A protein surface that mixes small residues, exposed hydrophobic side chains and positive charges poses a difficult chemical problem. A binder must cover the nonpolar parts closely while leaving the charged groups either a partner or access to water. The site on Chloropicon profilin, a member of a family of actin-binding proteins, was such a surface, and the binder was a 94-residue miniprotein.

Target sequence: MSWQSYVDDHLMVDLPSGGKLTAAAIYGQDGGCWAQSAGFPALDADQAKILVTGFSDPGAVAASGIRIGDKKFISIGGIPGECLRGRKGAGGCTVKKTNTAMVIGIYDEGVQGGDCNVIVENLGDYLIGQNI

Starting binder sequence: GNLPIRVKIYVSPKFDEEDLKDIKIIVRDLAKENGVKDDELIEKFVEKVVSILEKQAKNGKYVYDPEKGTVIIKGENGVYVIIIIFDKDFLKNQ

All structures and binding changes here came from computer prediction, and none was measured.

The binder's first strand ran beside the target's Ser75, while its fourth strand met the target helix bearing Ala62 and Ala63. Its first helix lay over the target's Ile74, Arg87, Gly89 and Ala90, with binder residues Asp19 and Asp22 forming salt bridges to the target's Lys72 and Lys88. Every replacement below was made in the binder, starting from the best design so far.

Step 1 was Ile9→Tyr, in the first strand, where isoleucine had only grazed the target's Ile74, Ser75 and Ile76. The predicted result was a large loss of binding. No reliable bound arrangement emerged. The larger ring may have crowded the binder's own fold or disturbed the strand's approach to the target.

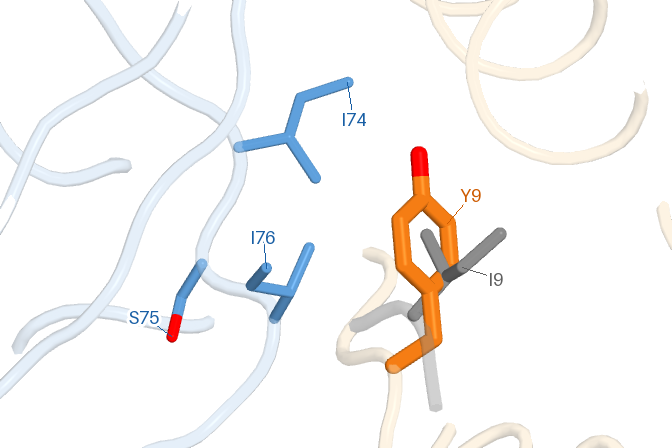
Ile9→Tyr beside the target's Ile74, Ser75 and Ile76, with the old side chain gray, the new one orange and target residues blue. Here and below, any dashes link polar atoms that lie close in one sampled model; only those that persist from model to model count as bonds in the text.

Step 2 combined Lys8→Glu, Ile9→Thr, Tyr10→Trp and Val79→Ala. Lys8 had brushed the target's Ile76, and Ile9 its strand. Tyr10 had rested against the target's Ala62, Ser75, Ile76 and Gly77, sharing a backbone hydrogen bond with Ser75, and Val79 had covered Ala62 and Ala63. The variant was predicted to be a far poorer binder and could not be placed with confidence. Enlarging one side chain and shrinking another at Ala62 may have spoiled the fit, though no single replacement could be blamed.

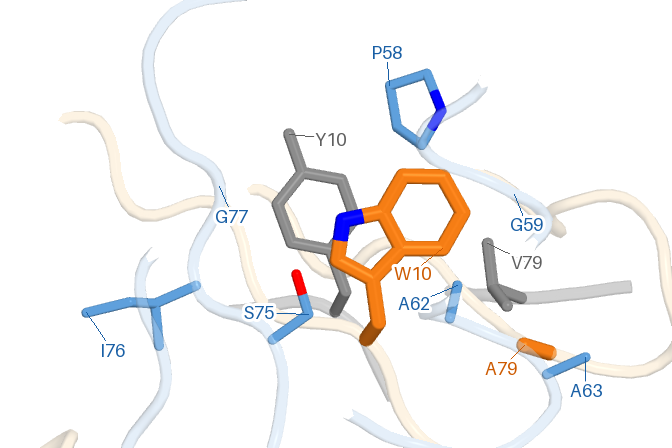
Tyr10→Trp and Val79→Ala near the target's Ala62, Ala63 and Ser75 to Gly77.

Step 3 made Lys8→Ile, Tyr10→Glu and Leu30→Asp. Alongside the two strand positions just described, it altered a helix leucine that had lightly touched the target's Arg87. The modelled complex was much less stable, and its geometry was uncertain. Carboxylates are costly to remove from water, so they were probably poor substitutes for a packed ring and a leucine.

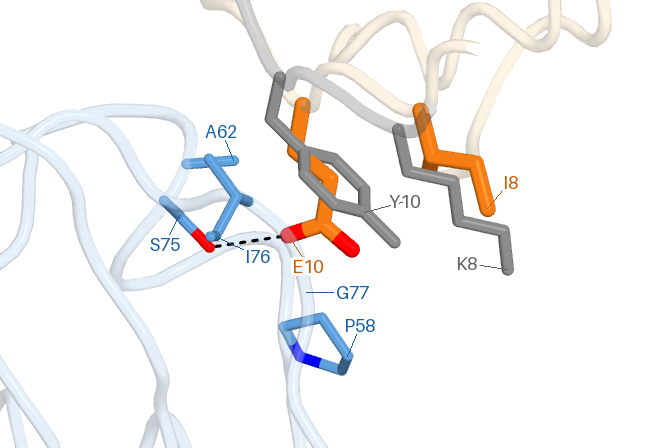
Tyr10→Glu and Lys8→Ile near the target's Ala62, Ser75, Ile76 and Gly77.

Step 4 was Val81→His, at a fourth-strand position with no lasting target contact. Predicted affinity rose, and this became the best design so far. Histidine made no lasting contact either, so the contacts did not explain the gain. An indirect effect on the binder's sheet was possible.

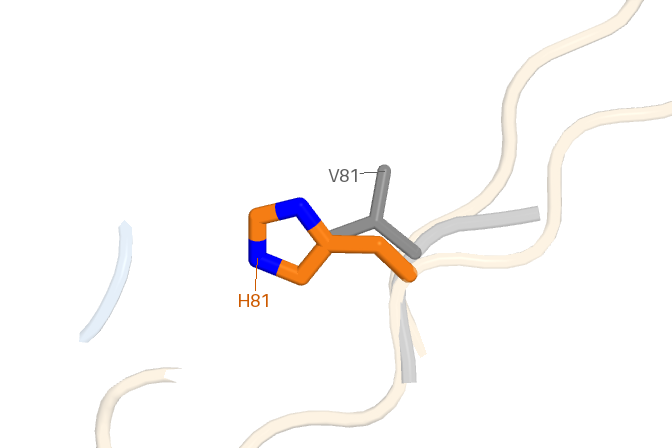
Val81→His, with no target residue close enough to be drawn.

Step 5 brought together Ile5→Val, Lys8→Glu, Asp29→Ser and Gly75→Arg. The binder's Ile5 and Gly75 had made no steady contact, Lys8 had skimmed the target's Ile76, and Asp29 had formed a salt bridge with its Arg87. The prediction was a gain, and all four were carried forward. Ser29 now hydrogen-bonded to Arg87, Glu8 still skimmed Ile76, and the other two remained uninvolved. A charge at position 29 thus seemed dispensable, although the gain belonged to the set as a whole.

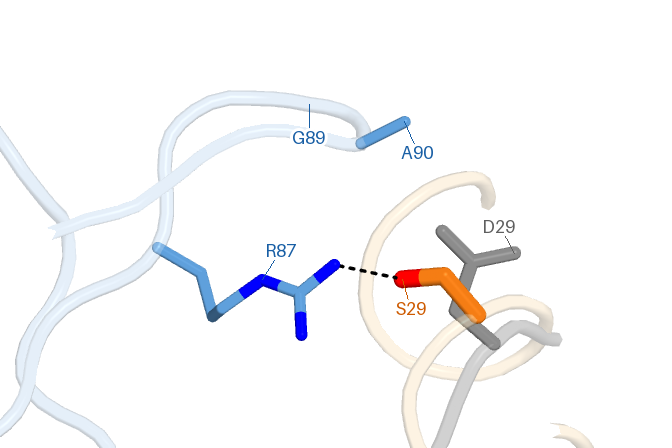
Asp29→Ser beside the target's Arg87, Gly89 and Ala90.

Step 6 paired Ile26→Leu with Leu30→Val in the first helix. In the best design so far, Ile26 had pressed against the target's Ile74 and Arg87, and Leu30 against Ile76 and Arg87. This made a much weaker predicted binder. Leu26 kept only Arg87, and Val30 lost steady contact. The binder's Asp22 moved against Ile74, but its Ser29 and Glu33 lost their hydrogen bond and salt bridge to Arg87. The shape and reach of the hydrophobic pair probably helped hold the nearby polar groups in register.

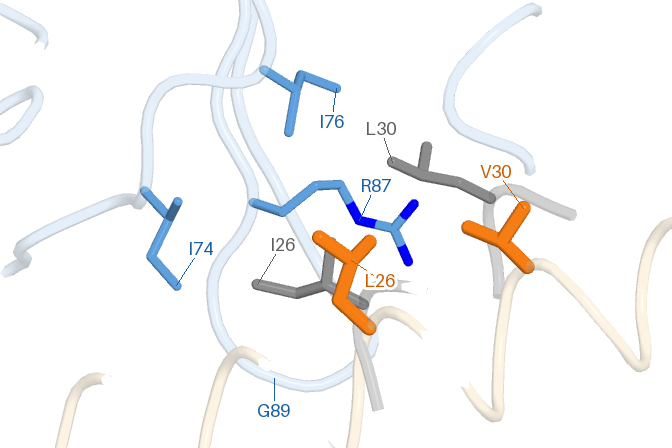
Ile26→Leu and Leu30→Val facing the target's Ile74, Ile76, Arg87 and Gly89.

Step 7 introduced Tyr10→His, Ile23→Leu, Ile26→Val and Glu33→Ala. Tyr10 and Ile26 had made the contacts already described, and Ile23 had grazed the target's Ile74. Glu33 had paired with the target's Arg87, leaned on Gln112 and hydrogen-bonded to the backbone of Gly113. Computed stability of the complex fell sharply, leaving no dependable model of the interface. Shortening three contact residues at once probably removed too much from both strand and helix.

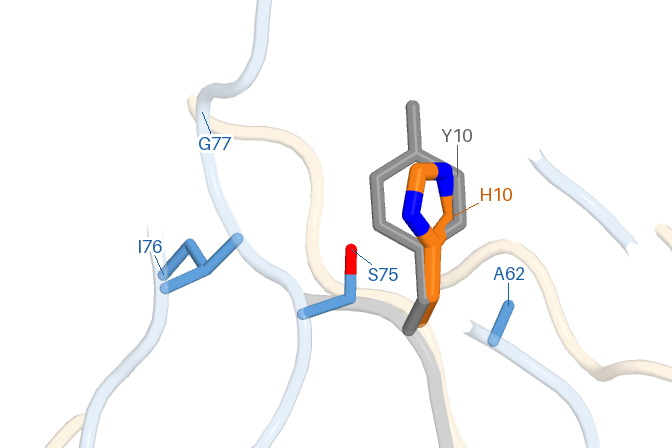
Tyr10→His beside the target's Ala62, Ser75, Ile76 and Gly77.

Step 8 comprised Asp19→Val, Leu30→Gln and Glu33→Ala. The acids had paired with the target's Lys72 and Arg87, and the leucine had lain on Ile76 and Arg87. Expected affinity dropped steeply, and the binder found no clear placement. The likely cost was the removal of salt bridges at both ends of the helix, together with a more polar group between them.

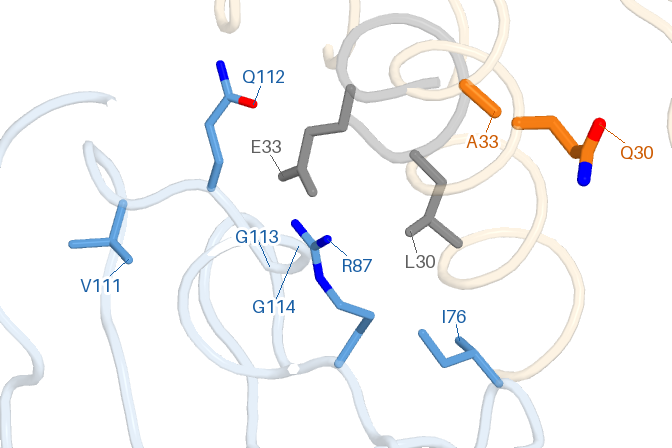
Glu33→Ala and Leu30→Gln, overlaid on the earlier design's pose, near the target's Ile76, Arg87, Gln112 and Gly113.

Step 9 made Glu8→Leu, Ile25→Arg, Ile26→Val and Glu33→Trp. Glu8 had brushed the target's Ile76, Ile25 had covered Gly89 and Ala90, and Ile26 and Glu33 had both met Arg87. The calculation returned a large loss of binding, without a trustworthy complex. Removing an acid and adding an arginine near an already positive surface may have been unfavorable, as may the shorter side chain at 26.

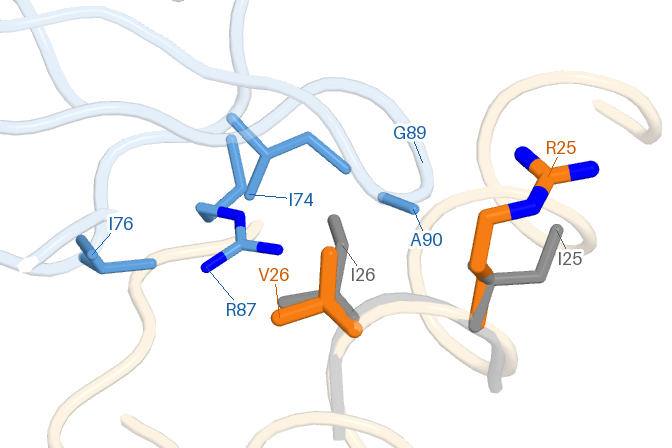
Ile26→Val and Ile25→Arg, overlaid on the earlier design's pose, near the target's Ile74, Arg87, Gly89 and Ala90.

Step 10 joined Leu30→Met to Asp65→Lys. Leu30 had sat against the target's Ile76 and Arg87, while Asp65, in a loop, had no steady contact. The variant was a better predicted binder, and both replacements were kept. Met30 touched the same residues, and Lys65 stayed out of the interface. Methionine's long, flexible chain may have fitted better along the isoleucine and the arginine's hydrocarbon stem, but the loop could also have contributed.

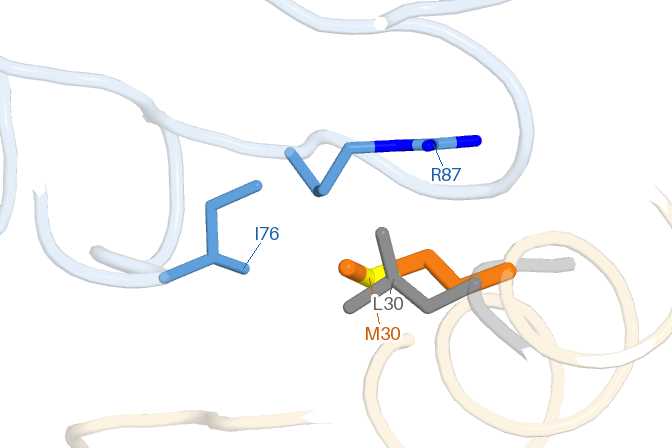
Leu30→Met beside the target's Ile76 and Arg87.

Step 11 combined Ile25→Lys, Asn34→Pro, Asp38→Ser and Ile52→Val. Of the old residues, only Ile25 had steadily touched the target, at Gly89 and Ala90. The predicted complex was far less stable. Lys25 retained only Gly89, and Glu33 lost Gln112 and Gly113, although Asp22 regained the salt bridge to Lys88 seen at the start. Proline lacks a backbone NH and may have distorted the helix beside Glu33, while the lysine added charge near a positive patch.

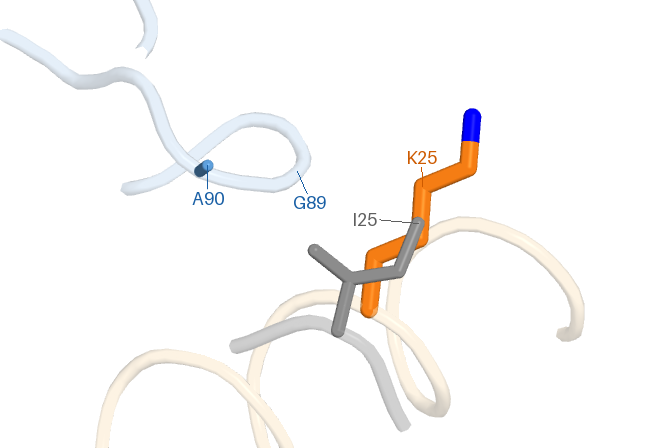
Ile25→Lys beside the target's Gly89 and Ala90.

Step 12 consisted of Val11→Tyr, Ile25→Leu and Ile26→Phe. Val11 had just reached the target's Ala62, and the isoleucines had covered Gly89 and Ala90, and Ile74 and Arg87, respectively. Modelled affinity fell a long way, and no binding mode could be settled on. Since the new residues were all largely hydrophobic, bulk or shape was the likelier difficulty.

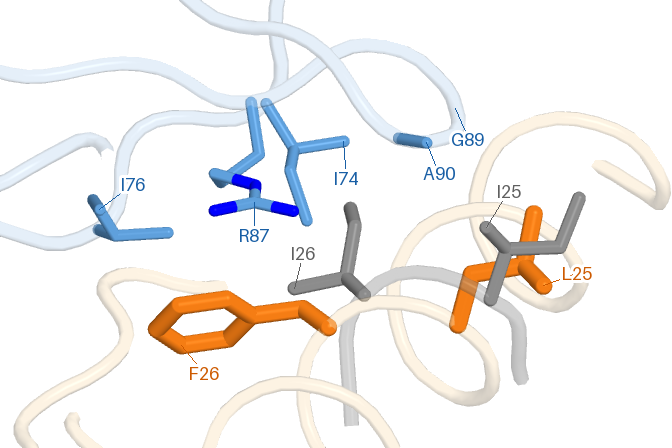
Ile26→Phe and Ile25→Leu facing the target's Ile74, Ile76, Arg87, Gly89 and Ala90.

Step 13 made Lys14→Asn, Ile25→Glu and Val79→Ile. Lys14, in a loop, had no lasting contact, Ile25 had lain on the target's Gly89 and Ala90, and Val79 on Ala62 and Ala63. Predicted binding was essentially unchanged, and the set was not kept. Glu25 and Ile79 preserved the same contacts. Position 25 apparently could accept an acid, perhaps helped by the nearby positive charges, though opposing effects might have cancelled.

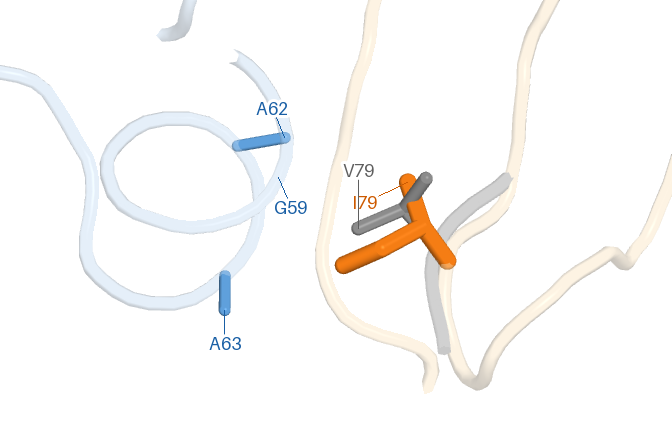
Val79→Ile beside the target's Gly59, Ala62 and Ala63.

Step 14 introduced Asp22→Phe, Met30→Gln and Glu33→Gln. Asp22 had by then been hydrogen-bonded to the backbone of the target's Gly89, Met30 had rested on Ile76 and Arg87, and Glu33 had engaged Arg87, Gln112 and Gly113. The result was a far poorer binder in the prediction, with no credible docked structure. Phenylalanine could not replace the hydrogen bond, nor glutamine the salt bridge, and these losses plausibly added up.

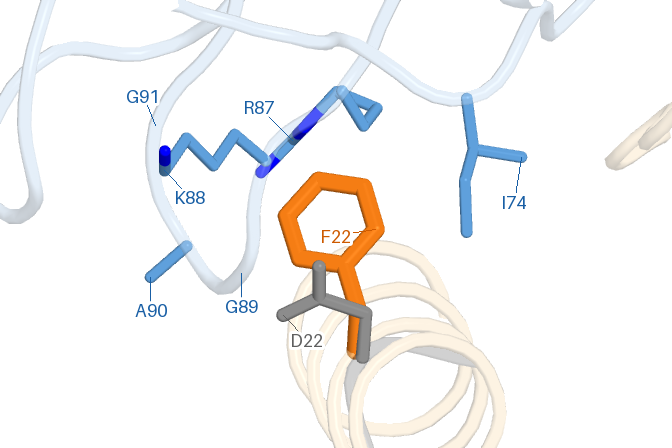
Asp22→Phe, overlaid on the earlier design's pose, near the target's Ile74 and Arg87 to Gly91.

Step 15 paired Met30→Gln with Val79→Lys, altering the residues that had covered the target's Ile76 and Arg87, and its Ala62 and Ala63. The computed complex became much less stable. Gln30 only grazed its partners, Lys79 kept only Ala62, and Glu33 lost its contacts with Arg87, Gln112 and Gly113. Asp22 again paired with Lys88, which did not compensate. Polar ends probably suited these nonpolar patches poorly.

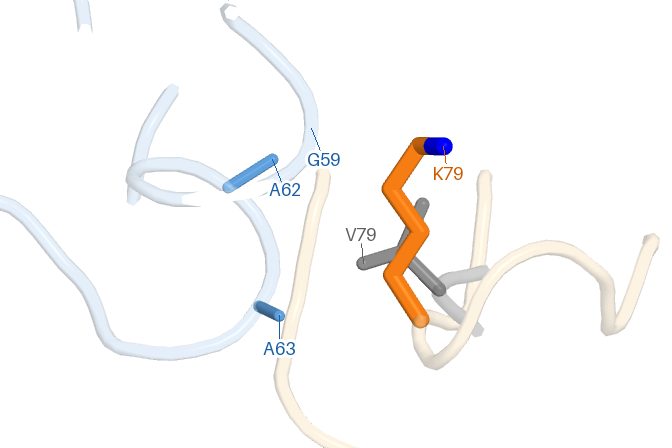
Val79→Lys beside the target's Gly59, Ala62 and Ala63.

Step 16 made Glu8→Gln and Met30→Leu. Glu8 had brushed the target's Ile76, and Met30 had lain against both Ile76 and Arg87. Predicted affinity declined greatly. Gln8 kept the light touch, while Leu30 retained only Ile76. This was consistent with a preference for methionine, but leucine had reached Arg87 in an earlier best design, so the lost charge at 8 may also have mattered.

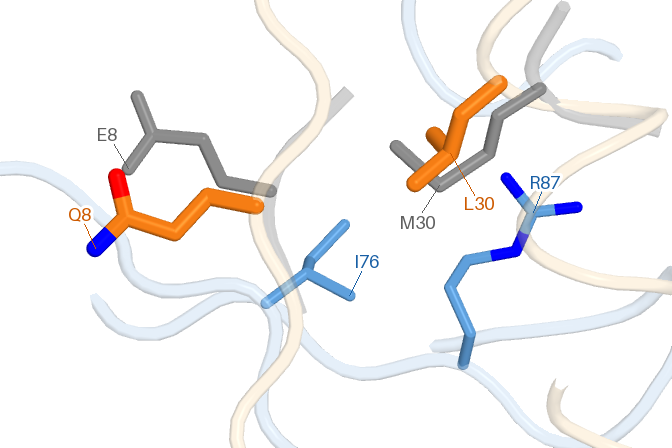
Met30→Leu and Glu8→Gln near the target's Ile76 and Arg87.

Step 17 combined Val7→Ile, Thr70→Glu and Val79→Ile. Only Val79 had steadily contacted the target, at Ala62 and Ala63. The prediction was a gain, and all three were retained. Ile79 covered the same alanines, while Ile7 and Glu70 made no lasting contact. The extra carbon at 79 may have improved packing, but that replacement had also appeared in the neutral step 13, so its share was uncertain.

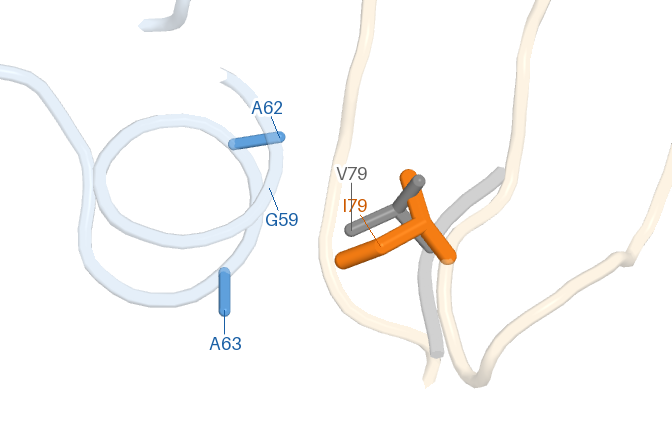
Val79→Ile against the target's Gly59, Ala62 and Ala63.

That design was the best overall, with a confidently modelled interface and far better predicted binding than the start. It carried Ile5→Val, Val7→Ile, Lys8→Glu, Asp29→Ser, Leu30→Met, Asp65→Lys, Thr70→Glu, Gly75→Arg, Val79→Ile and Val81→His.

Final binder sequence: GNLPVRIEIYVSPKFDEEDLKDIKIIVRSMAKENGVKDDELIEKFVEKVVSILEKQAKNGKYVYKPEKGEVIIKRENGIYHIIIIFDKDFLKNQ

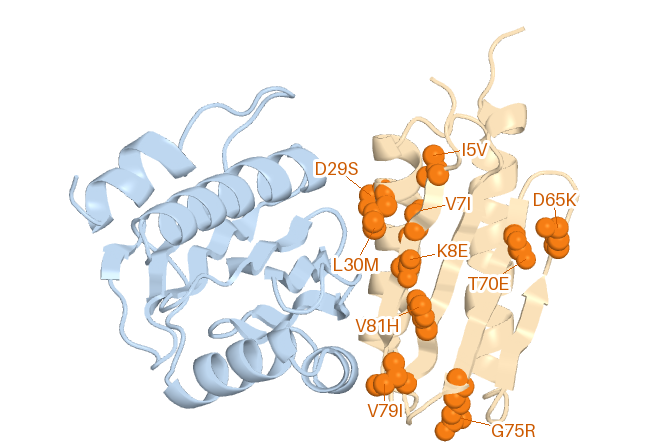
The whole final complex, with the target pale blue, the binder pale orange and side chains that differ from the start as orange spheres.

The predictions favored a closely fitted hydrophobic center with polar partners around it. On the binder's sheet, this meant Tyr10 against the target's Ala62 and Ser75 to Gly77, with its backbone paired to Ser75, and isoleucine or valine at 79 over Ala62 and Ala63, the latter also touched by the binder's Ser12. On the helix, it meant Ile26 against Ile74 and Arg87, and a long nonpolar residue at 30, methionine in the best design, across Ile76 and Arg87. Position 25, over Gly89 and Ala90, kept isoleucine but appeared to tolerate glutamate. The favored polar partners were Asp19 for the target's Lys72, Asp22 for the Gly89 backbone, Ser29 for Arg87, and Glu33 for both Arg87 and the Gly113 backbone.

The predictions disfavored tyrosine at binder position 9. With less certainty, because the replacements came in groups, they also argued against replacing Tyr10 or Ile26, putting short or polar residues at 30, alanine or lysine at 79 or a positive charge at 25, and removing the helix acids that faced the target.